Side-chain replacements in a nanobody against a barstar domain protein

The target was a barstar (barnase inhibitor) domain-containing protein from Pasteurellaceae.

Target sequence: MEVIIDCSLLLDEEDFYTQLMKQVDFGEFFGRNLDAFWDDIGLLYEKKIIFLNYGSLPNDMILFVNKIINLINESNAEHKGIDKRYLISIEILF

Starting nanobody, numbered sequentially rather than by an antibody scheme: QVQLVESGGGLVQPGRSLRLSCAASGYEAHLFTNAWYRQAPGKQRELVASISLDGSTNYADSVKGRFTISRDNGKNTVYLQMNSLKPEDTAVYYCNVIGFNYWGQGTQVTVSS

Predicted complex (target, then binder):
């Protein structure tokens, strides 16, 4: 139930999708972009996404990771906590 | 309209305590990972503490054991209890949600003899 994204190993956006896809089965044809992530965000329901070494991100990767996090935020907001089965938890480890 | 209003800062002597408050409007804080950041003069803004929607808390090494983040969902307010303050804690403190681009004015904390 935990997905670990090691931010110290994120040199580009592709590294994020590589780490994610090792832990969650997005299928062979996953597009590895923000639109595809949003379309398949339900695969993350009831999981905790742990961003390890978050403080080590360079500026361009901070912007990308925050876009990912905001898609998760938007998904959670759409459910407004009515049904915990549709919530995705984010934990930031420094 | 998202708004974040930080308060509770001040000038205190080393070893004393302050409690910062973050009044949020335009969103429900309990649905997100809330955080406190700080920015000392000439330095980048750094993450200090976070609280996840499940209540899990995390802290920068420099503040572990001294600072406590908490949330009052009824008041839509996030707090930072800062104990055993040191001169190196001197900074402007900002609250936010992890991922948000919106920043309040912050609240100044100065720890000096």
């Amino acid at each position: 139930m935990e997905v670990i994204i090691d931010c110290s190993l994120l040199l580009d956006e592709e590294d994020f999708y590589t780490q994610l896809m090792k832990q969650v089965d997005f299928g062979e044809f996953f597009g590895r972009n923000l639109d595809a992530f949003w379309d398949d965000i339900g695969l993350l329901y009831e999981k905790k996404i742990i961003f390890l070494n978050y403080g080590s991100l360079p500026n361009d990767m901070i912007l990308f990771v925050n876009k990912i996090i905001n898609l998760i935020n938007e998904s959670n907001a759409e459910h407004k906590g009515i049904d915990k089965r549709y919530l995705i938890s984010i934990e930031i480890l420094f | 309209q998202v708004q974040l209003v930080e308060s509770g800062g001040g000038l205190v002597q080393p070893g004393r305590s302050l409690r910062l408050s973050c009044a949020a409007s335009g969103y429900e804080a309990h649905l997100f990972t809330n955080a406190w950041y700080r920015q000392a003069p000439g330095k980048q803004r750094e993450l200090v503490a976070s609280i996840s929607l499940d209540g899990s808390t995390n802290y920068a090494d420099s503040v572990k054991g001294r600072f406590t983040i908490s949330r009052d969902n009824g008041k839509n307010t996030v707090y930072l209890q800062m104990n055993s303050l040191k001169p190196e804690d001197t900074a402007v403190y900002y609250c936010n949600v992890i991922g948000f681009n919106y920043w309040g004015q912050g609240t100044q904390v100065t720890v000096s003899s």

None of these nanobodies was made or assayed, so every structure and binding effect is a prediction.

The first mutant combined A29S and T33N in the nanobody's CDR1 with L53F in CDR2, and it greatly underperformed the starting template in silico. Binder T33 had hydrogen-bonded to the backbone of target I90, L53 had rested against target S89, and A29 had no steady partner. The mutant could not be placed reliably on the target. A longer amide and a larger ring may have fitted poorly against this strand, but their effects could not be separated.

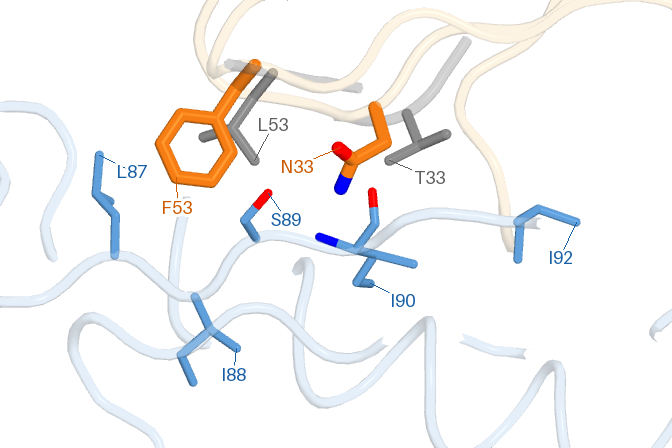
L53F and T33N near target S89, I90 and I92, with old side chains gray, new ones orange and target residues blue. These views use one predicted model apiece and draw its polar contacts as dashes; the text follows the consensus of the predictions, so the two can differ.

L31I in CDR1, Y59N in CDR2 and G99E in CDR3 together gave a large predicted loss. In the template, L31 lay against target K80, Y59 only grazed target F94, and the G99 backbone hydrogen-bonded to target N70. No dependable binding pose emerged. Putting a long, charged glutamate beside the target helix was a drastic change, though any of the replacements could have contributed.

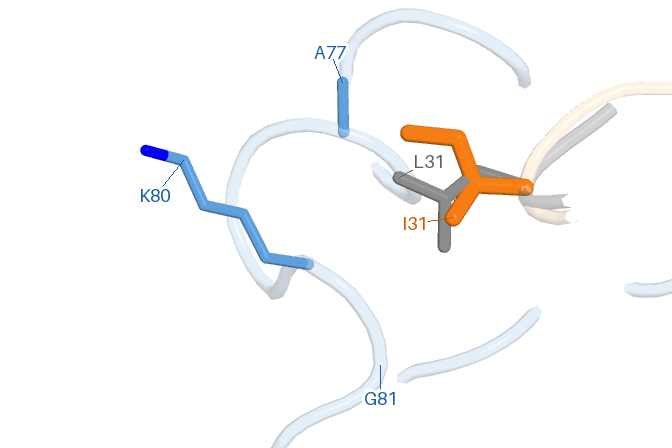
L31I, overlaid on the template's pose, near target A77, K80 and G81.

A mutant carrying T33S with G99F and F100G in CDR3 underperformed by a wide margin in silico. Serine kept the hydroxyl group that T33 had offered to target I90 but lacked its methyl. The other replacements in effect moved a ring from position 100, where it had skimmed target N70 and N73, onto the hydrogen-bonding position 99. That may have reshaped the loop, but the modelled complex was too uncertain to tell.

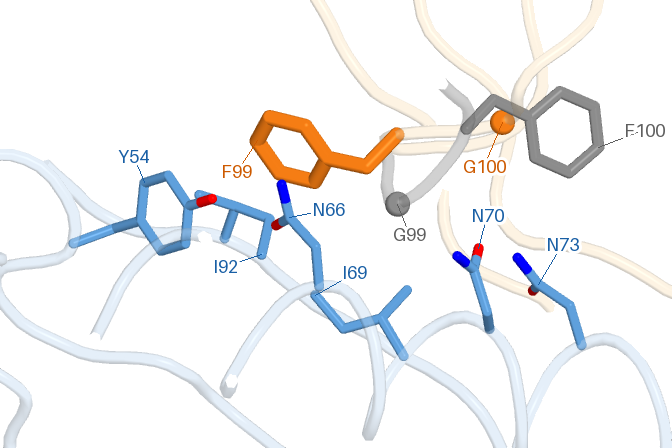
G99F and F100G beside target N66, I69, N70 and N73.

Combining L31T with the CDR2 replacements N58T and Y59D produced a large predicted loss. Binder N58 had hydrogen-bonded to target E91 and the I92 backbone while lying against target E91, L93 and F94. The shorter threonine plausibly could not reach those partners. With no reliable pose, and with the leucine next to target K80 also gone, the cause remained open.

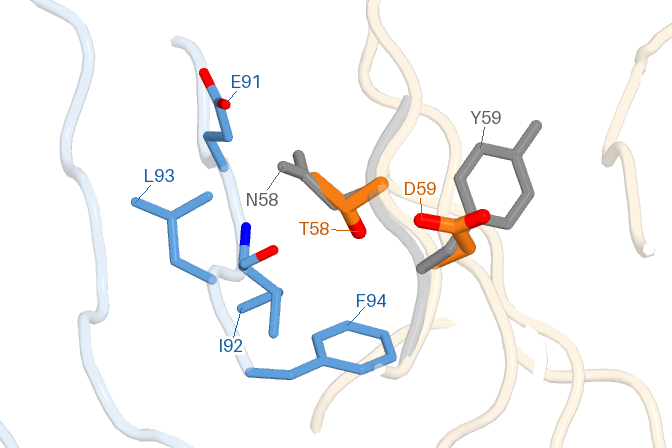
N58T and Y59D, superimposed on the template's pose, beside target E91, I92, L93 and F94.

With T33D, S52D and L53F, the nanobody underperformed severely in silico. Binder S52, in CDR2, had made only glancing contact with target S89, I90 and E91, the same stretch of strand held by binder T33 and L53. The mutant had no well-defined placement. The new aspartates might have been repelled by target E91 or been costly to shield from water, and the phenylalanine might have added crowding.

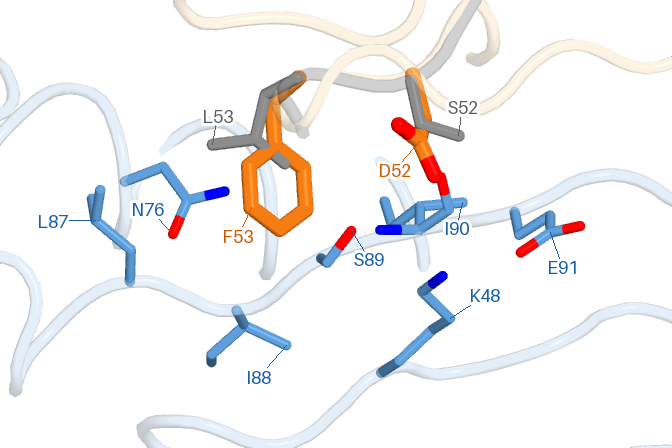
L53F and S52D, laid onto the template's pose, near target K48, S89, I90 and E91.

G99N alone caused a large predicted loss. The template's hydrogen bond to target N70 used the glycine backbone, which asparagine could in principle also supply, yet no trustworthy complex was obtained. Glycine fits tight spaces and adopts backbone angles that other residues find difficult, and either property may have mattered here.

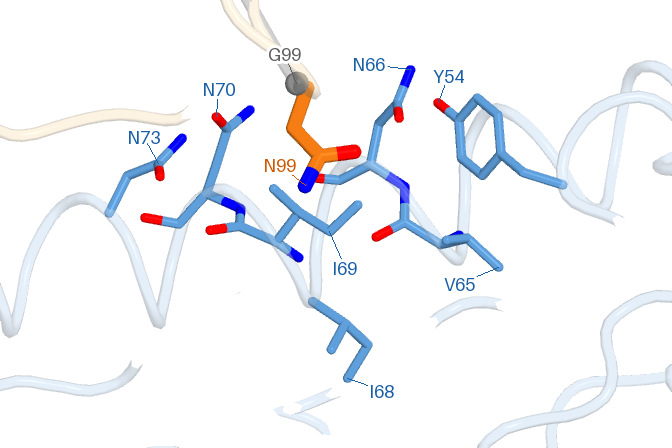
G99N, overlaid on the template's pose, beside target N66, I69, N70 and N73.

The mutant with L31Y, S52Y and Y59I greatly underperformed the template in silico. It put aromatic rings where leucine had met target K80 and where a small serine had sat close to the target strand, and it removed the ring near target F94. Its new contacts could not be established. Crowding at binder position 52 was one possible explanation.

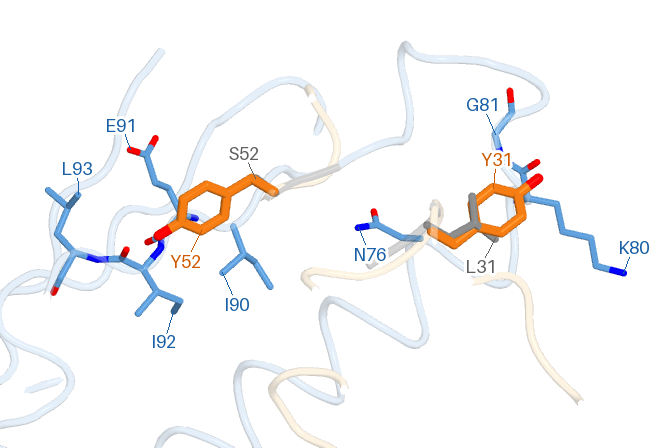
L31Y and S52Y, set on the template's pose, near target N76, K80, I90 and E91.

S52H, made by itself, brought a large predicted loss. Serine had only brushed target S89, I90 and E91, but with histidine the nanobody found no convincing position. A lightly touching residue does not necessarily have room to grow, and this serine probably occupied a gap too narrow for a ring.

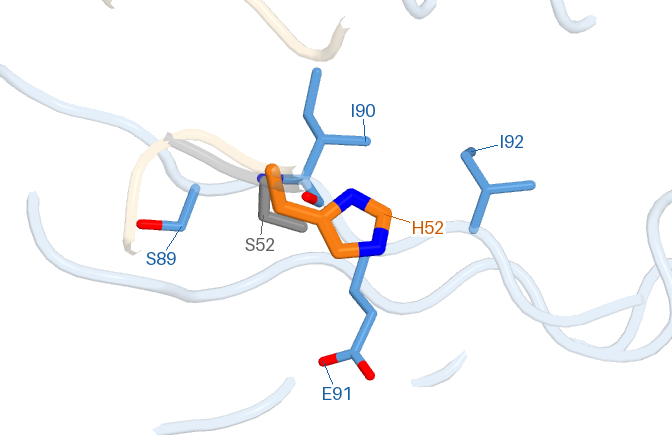
S52H beside target S89, I90, E91 and I92.

The single replacement N58Y underperformed heavily in silico. Asparagine's compact amide can both donate and accept hydrogen bonds, which suited target E91 and the backbone of target I92. Tyrosine carries its polar group much farther out on a rigid ring. It probably could not reproduce that arrangement, although there was no reliable pose to confirm this.

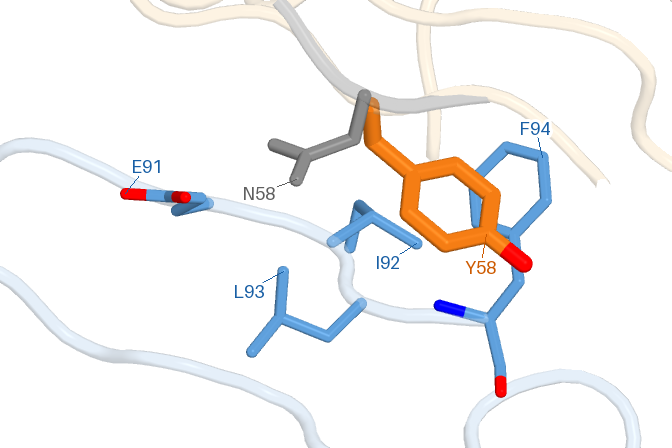
N58Y, superimposed on the template's pose, near target E91, I92, L93 and F94.

For S56I in CDR2, the result was a large predicted loss. The serine had hydrogen-bonded to target K48, whereas the mutant's contacts were unresolved. The missing bond need not have been the cause, since isoleucine also brought a branched, hydrophobic group next to the charged target residues K48 and E91, where a polar side chain would be expected to sit more comfortably.

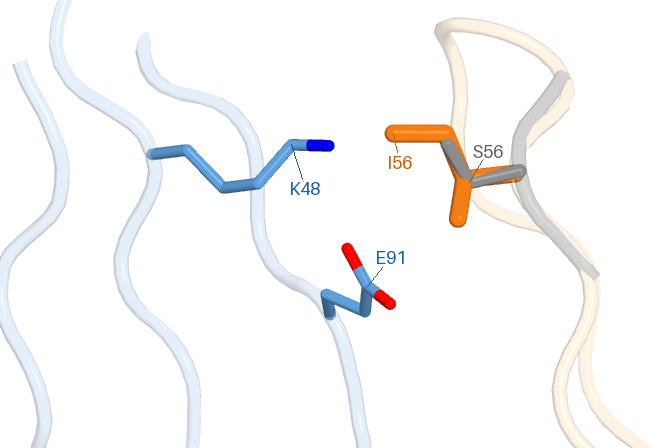
S56I, laid onto the template's pose, beside target K48 and E91.

The G99S mutant underperformed the template by a wide margin in silico. Even this small side chain, at the position whose backbone had bonded to target N70, left the complex poorly defined. Taken with G99N, the result suggested that the loop needed glycine itself, for either its flexibility or its lack of bulk.

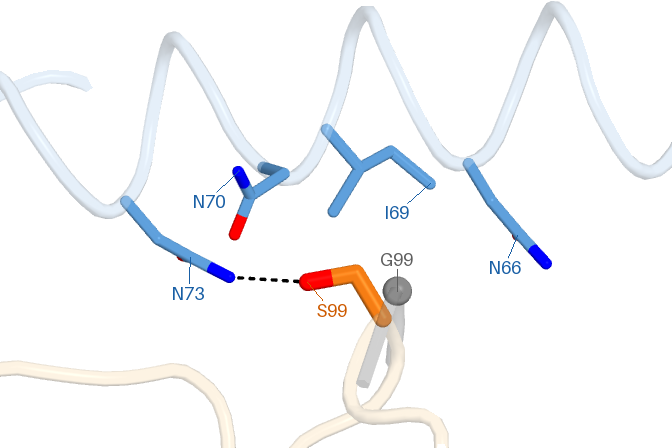
G99S near target N66, I69, N70 and N73.

S50T in CDR2 gave a predicted gain. Serine had scarcely reached target I92 and F94, while threonine packed against I92. Threonine keeps the hydroxyl and adds a methyl group, which probably filled a small space beside the hydrophobic isoleucine. This mutant became the template.

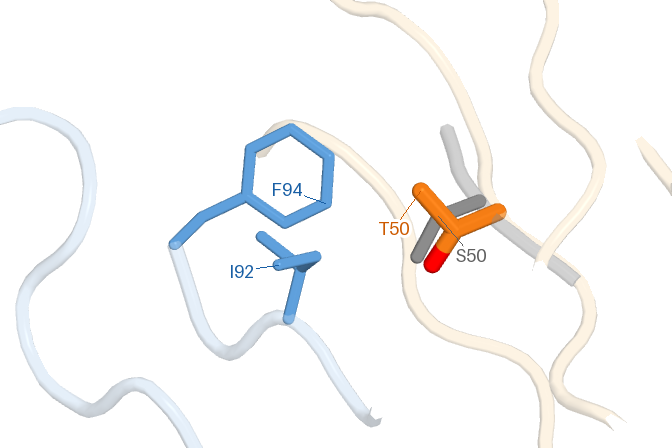
S50T beside target I92 and F94.

On the new template, T33L underperformed in silico. Threonine's hydrogen bond to the backbone of target I90 gave way to leucine packing against target I90 and I92. Elsewhere, binder T50 lost its contact with target I92, and binder L53 came away from target S89. The added hydrophobic contact apparently did not repay the missing bond and the disturbance to its neighbors.

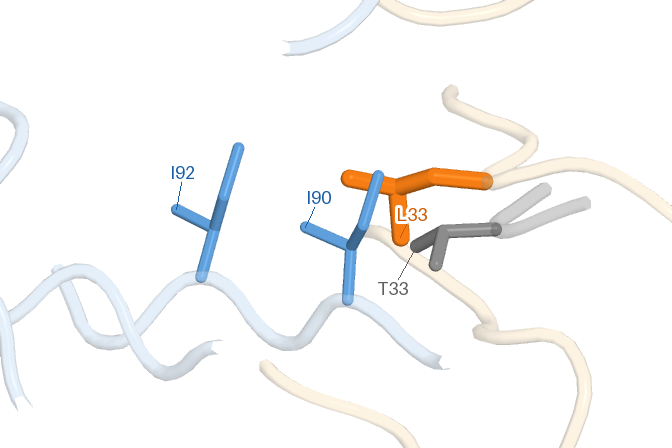
T33L beside target I90 and I92.

D54N in CDR2 led to a predicted loss. The aspartate had formed a salt bridge with target K48, and the neutral asparagine hydrogen-bonded to target S89 instead. The hydrogen bonds from binder S56 to target K48 and from the binder L31 backbone to target N76 also disappeared. Because aspartate and asparagine are nearly the same size, the negative charge was probably what mattered.

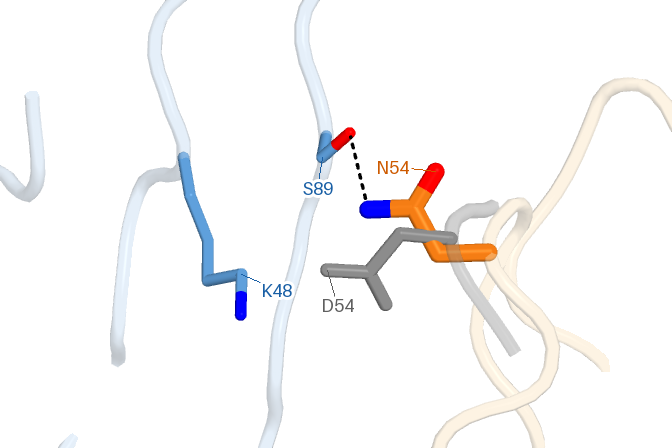
D54N near target K48 and S89.

N58Y was then made on the template containing T50, where it again gave a large predicted loss. Here the asparagine had hydrogen-bonded to target E91 and the I92 backbone and nestled against target I92 and F94. The tyrosine mutant could not be positioned with any certainty. The same outcome in both backgrounds strengthened the inference that this site needed a compact amide.

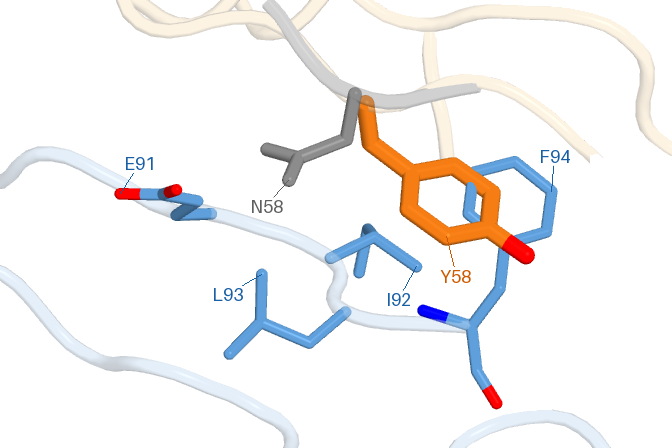
N58Y, overlaid on the template's pose, beside target E91, I92, L93 and F94.

A mutant joining T50S and L53F with I98L in CDR3 greatly underperformed in silico. Binder I98 had packed against target I69 and I92, spanning helix and strand, while its backbone bonded to target N73. Leucine branches differently and may have fitted less well. However, the mutant also undid the threonine contact with target I92 and enlarged the residue lying on target L87 and S89. No credible pose was available to apportion the effect.

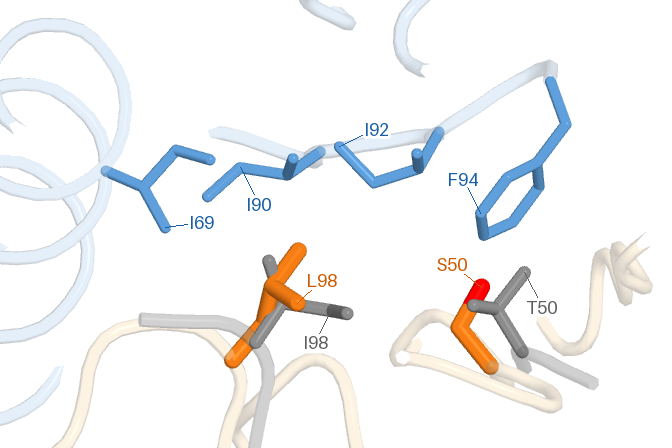
I98L and T50S near target I69, I90, I92 and F94.

Together, L53I, N58D and G99F produced a large predicted loss. Isoleucine altered the shape facing target L87 and S89, aspartate replaced a hydrogen-bond donor with a negative charge near target E91, and phenylalanine displaced the glycine beside target N70. The binding geometry was unresolved, but the earlier single replacements made binder positions 58 and 99 the likelier causes.

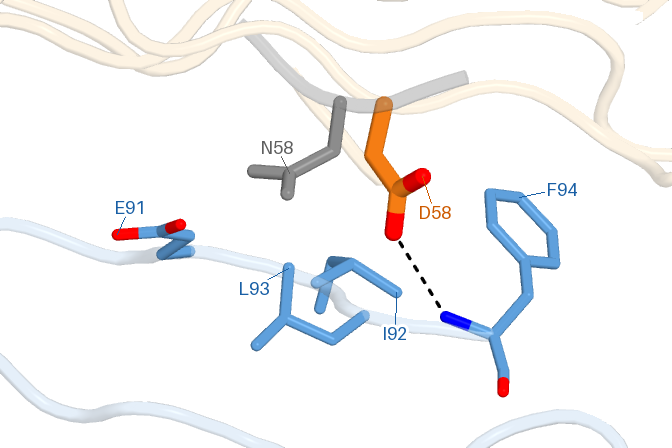
N58D beside target E91, I92, L93 and F94.

The mutant with S56N and Y59S in CDR2 and F100N in CDR3 outperformed the template in silico. Position 56 gave up its hydrogen bond to target K48 and only brushed target K48 and E91. Serine at 59 grazed target F94 as tyrosine had. Binder F100 had leaned on target N73, whereas N100 just reached target N70, and binder L53 lost its contact with target L87. These contacts did not explain the gain. Exchanging peripheral aromatic rings for small polar groups may have helped, but no replacement was tested alone. All three were kept.

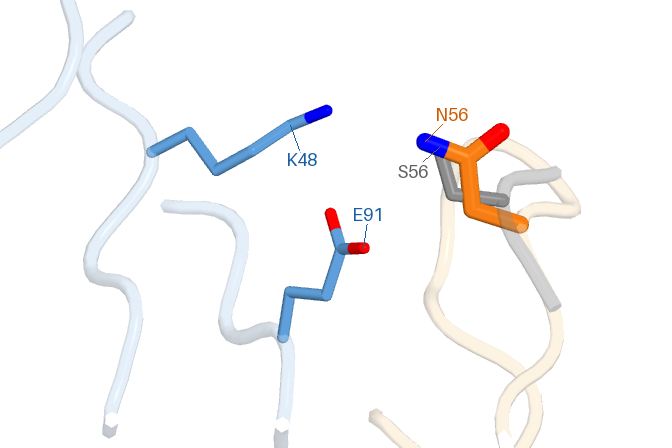
S56N near target K48 and E91.

The best design overall therefore carried S50T, S56N, Y59S and F100N. It showed a large predicted gain over the starting nanobody, and its interface was modelled with confidence.

Final sequence: QVQLVESGGGLVQPGRSLRLSCAASGYEAHLFTNAWYRQAPGKQRELVATISLDGNTNSADSVKGRFTISRDNGKNTVYLQMNSLKPEDTAVYYCNVIGNNYWGQGTQVTVSS

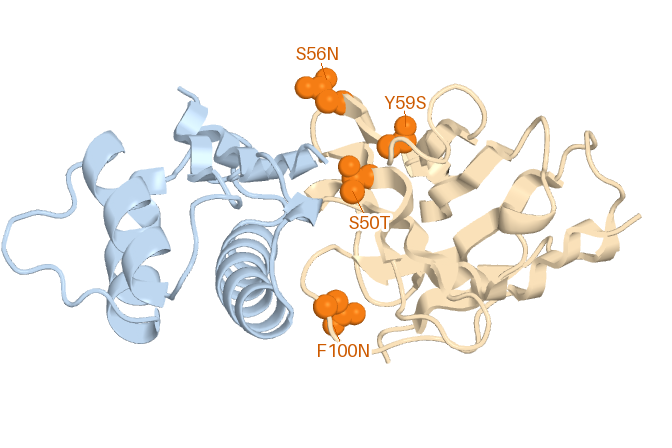
The whole final complex, with the target pale blue, the nanobody pale orange and the side chains that differ from the start as orange spheres.

The predictions favored a binder that met the target's strand from S89 to L93 with compact, mostly polar side chains. Binder T33 supplied a hydroxyl to the backbone of target I90, N58 offered an amide to target E91 and the I92 backbone, and T50 added modest bulk against target I92. A negative charge at binder position 54 suited target K48. At the target helix, binder I98 packed against I69 and bonded through its backbone to N73, while a glycine at binder position 99 bonded to target N70.

Around this core, binder L31 lay against target K80 and L87, and binder L53 against target S89, though these positions, like I98, were only changed in combinations. Binder E28 met target K80, F32 met target N73 and A77, and framework residues L47 and A60 covered target F94, but none of them was varied. Small polar residues were accepted together at binder positions 56, 59 and 100.

The predictions argued against adding a side chain at binder position 99, placing rings at 52 or 58, putting bulky hydrophobic residues at 33 or 56, and neutralizing the charge at 54. Where extra packing was favored, it came from a single added methyl group that left the hydrogen bonds to the target backbone in place.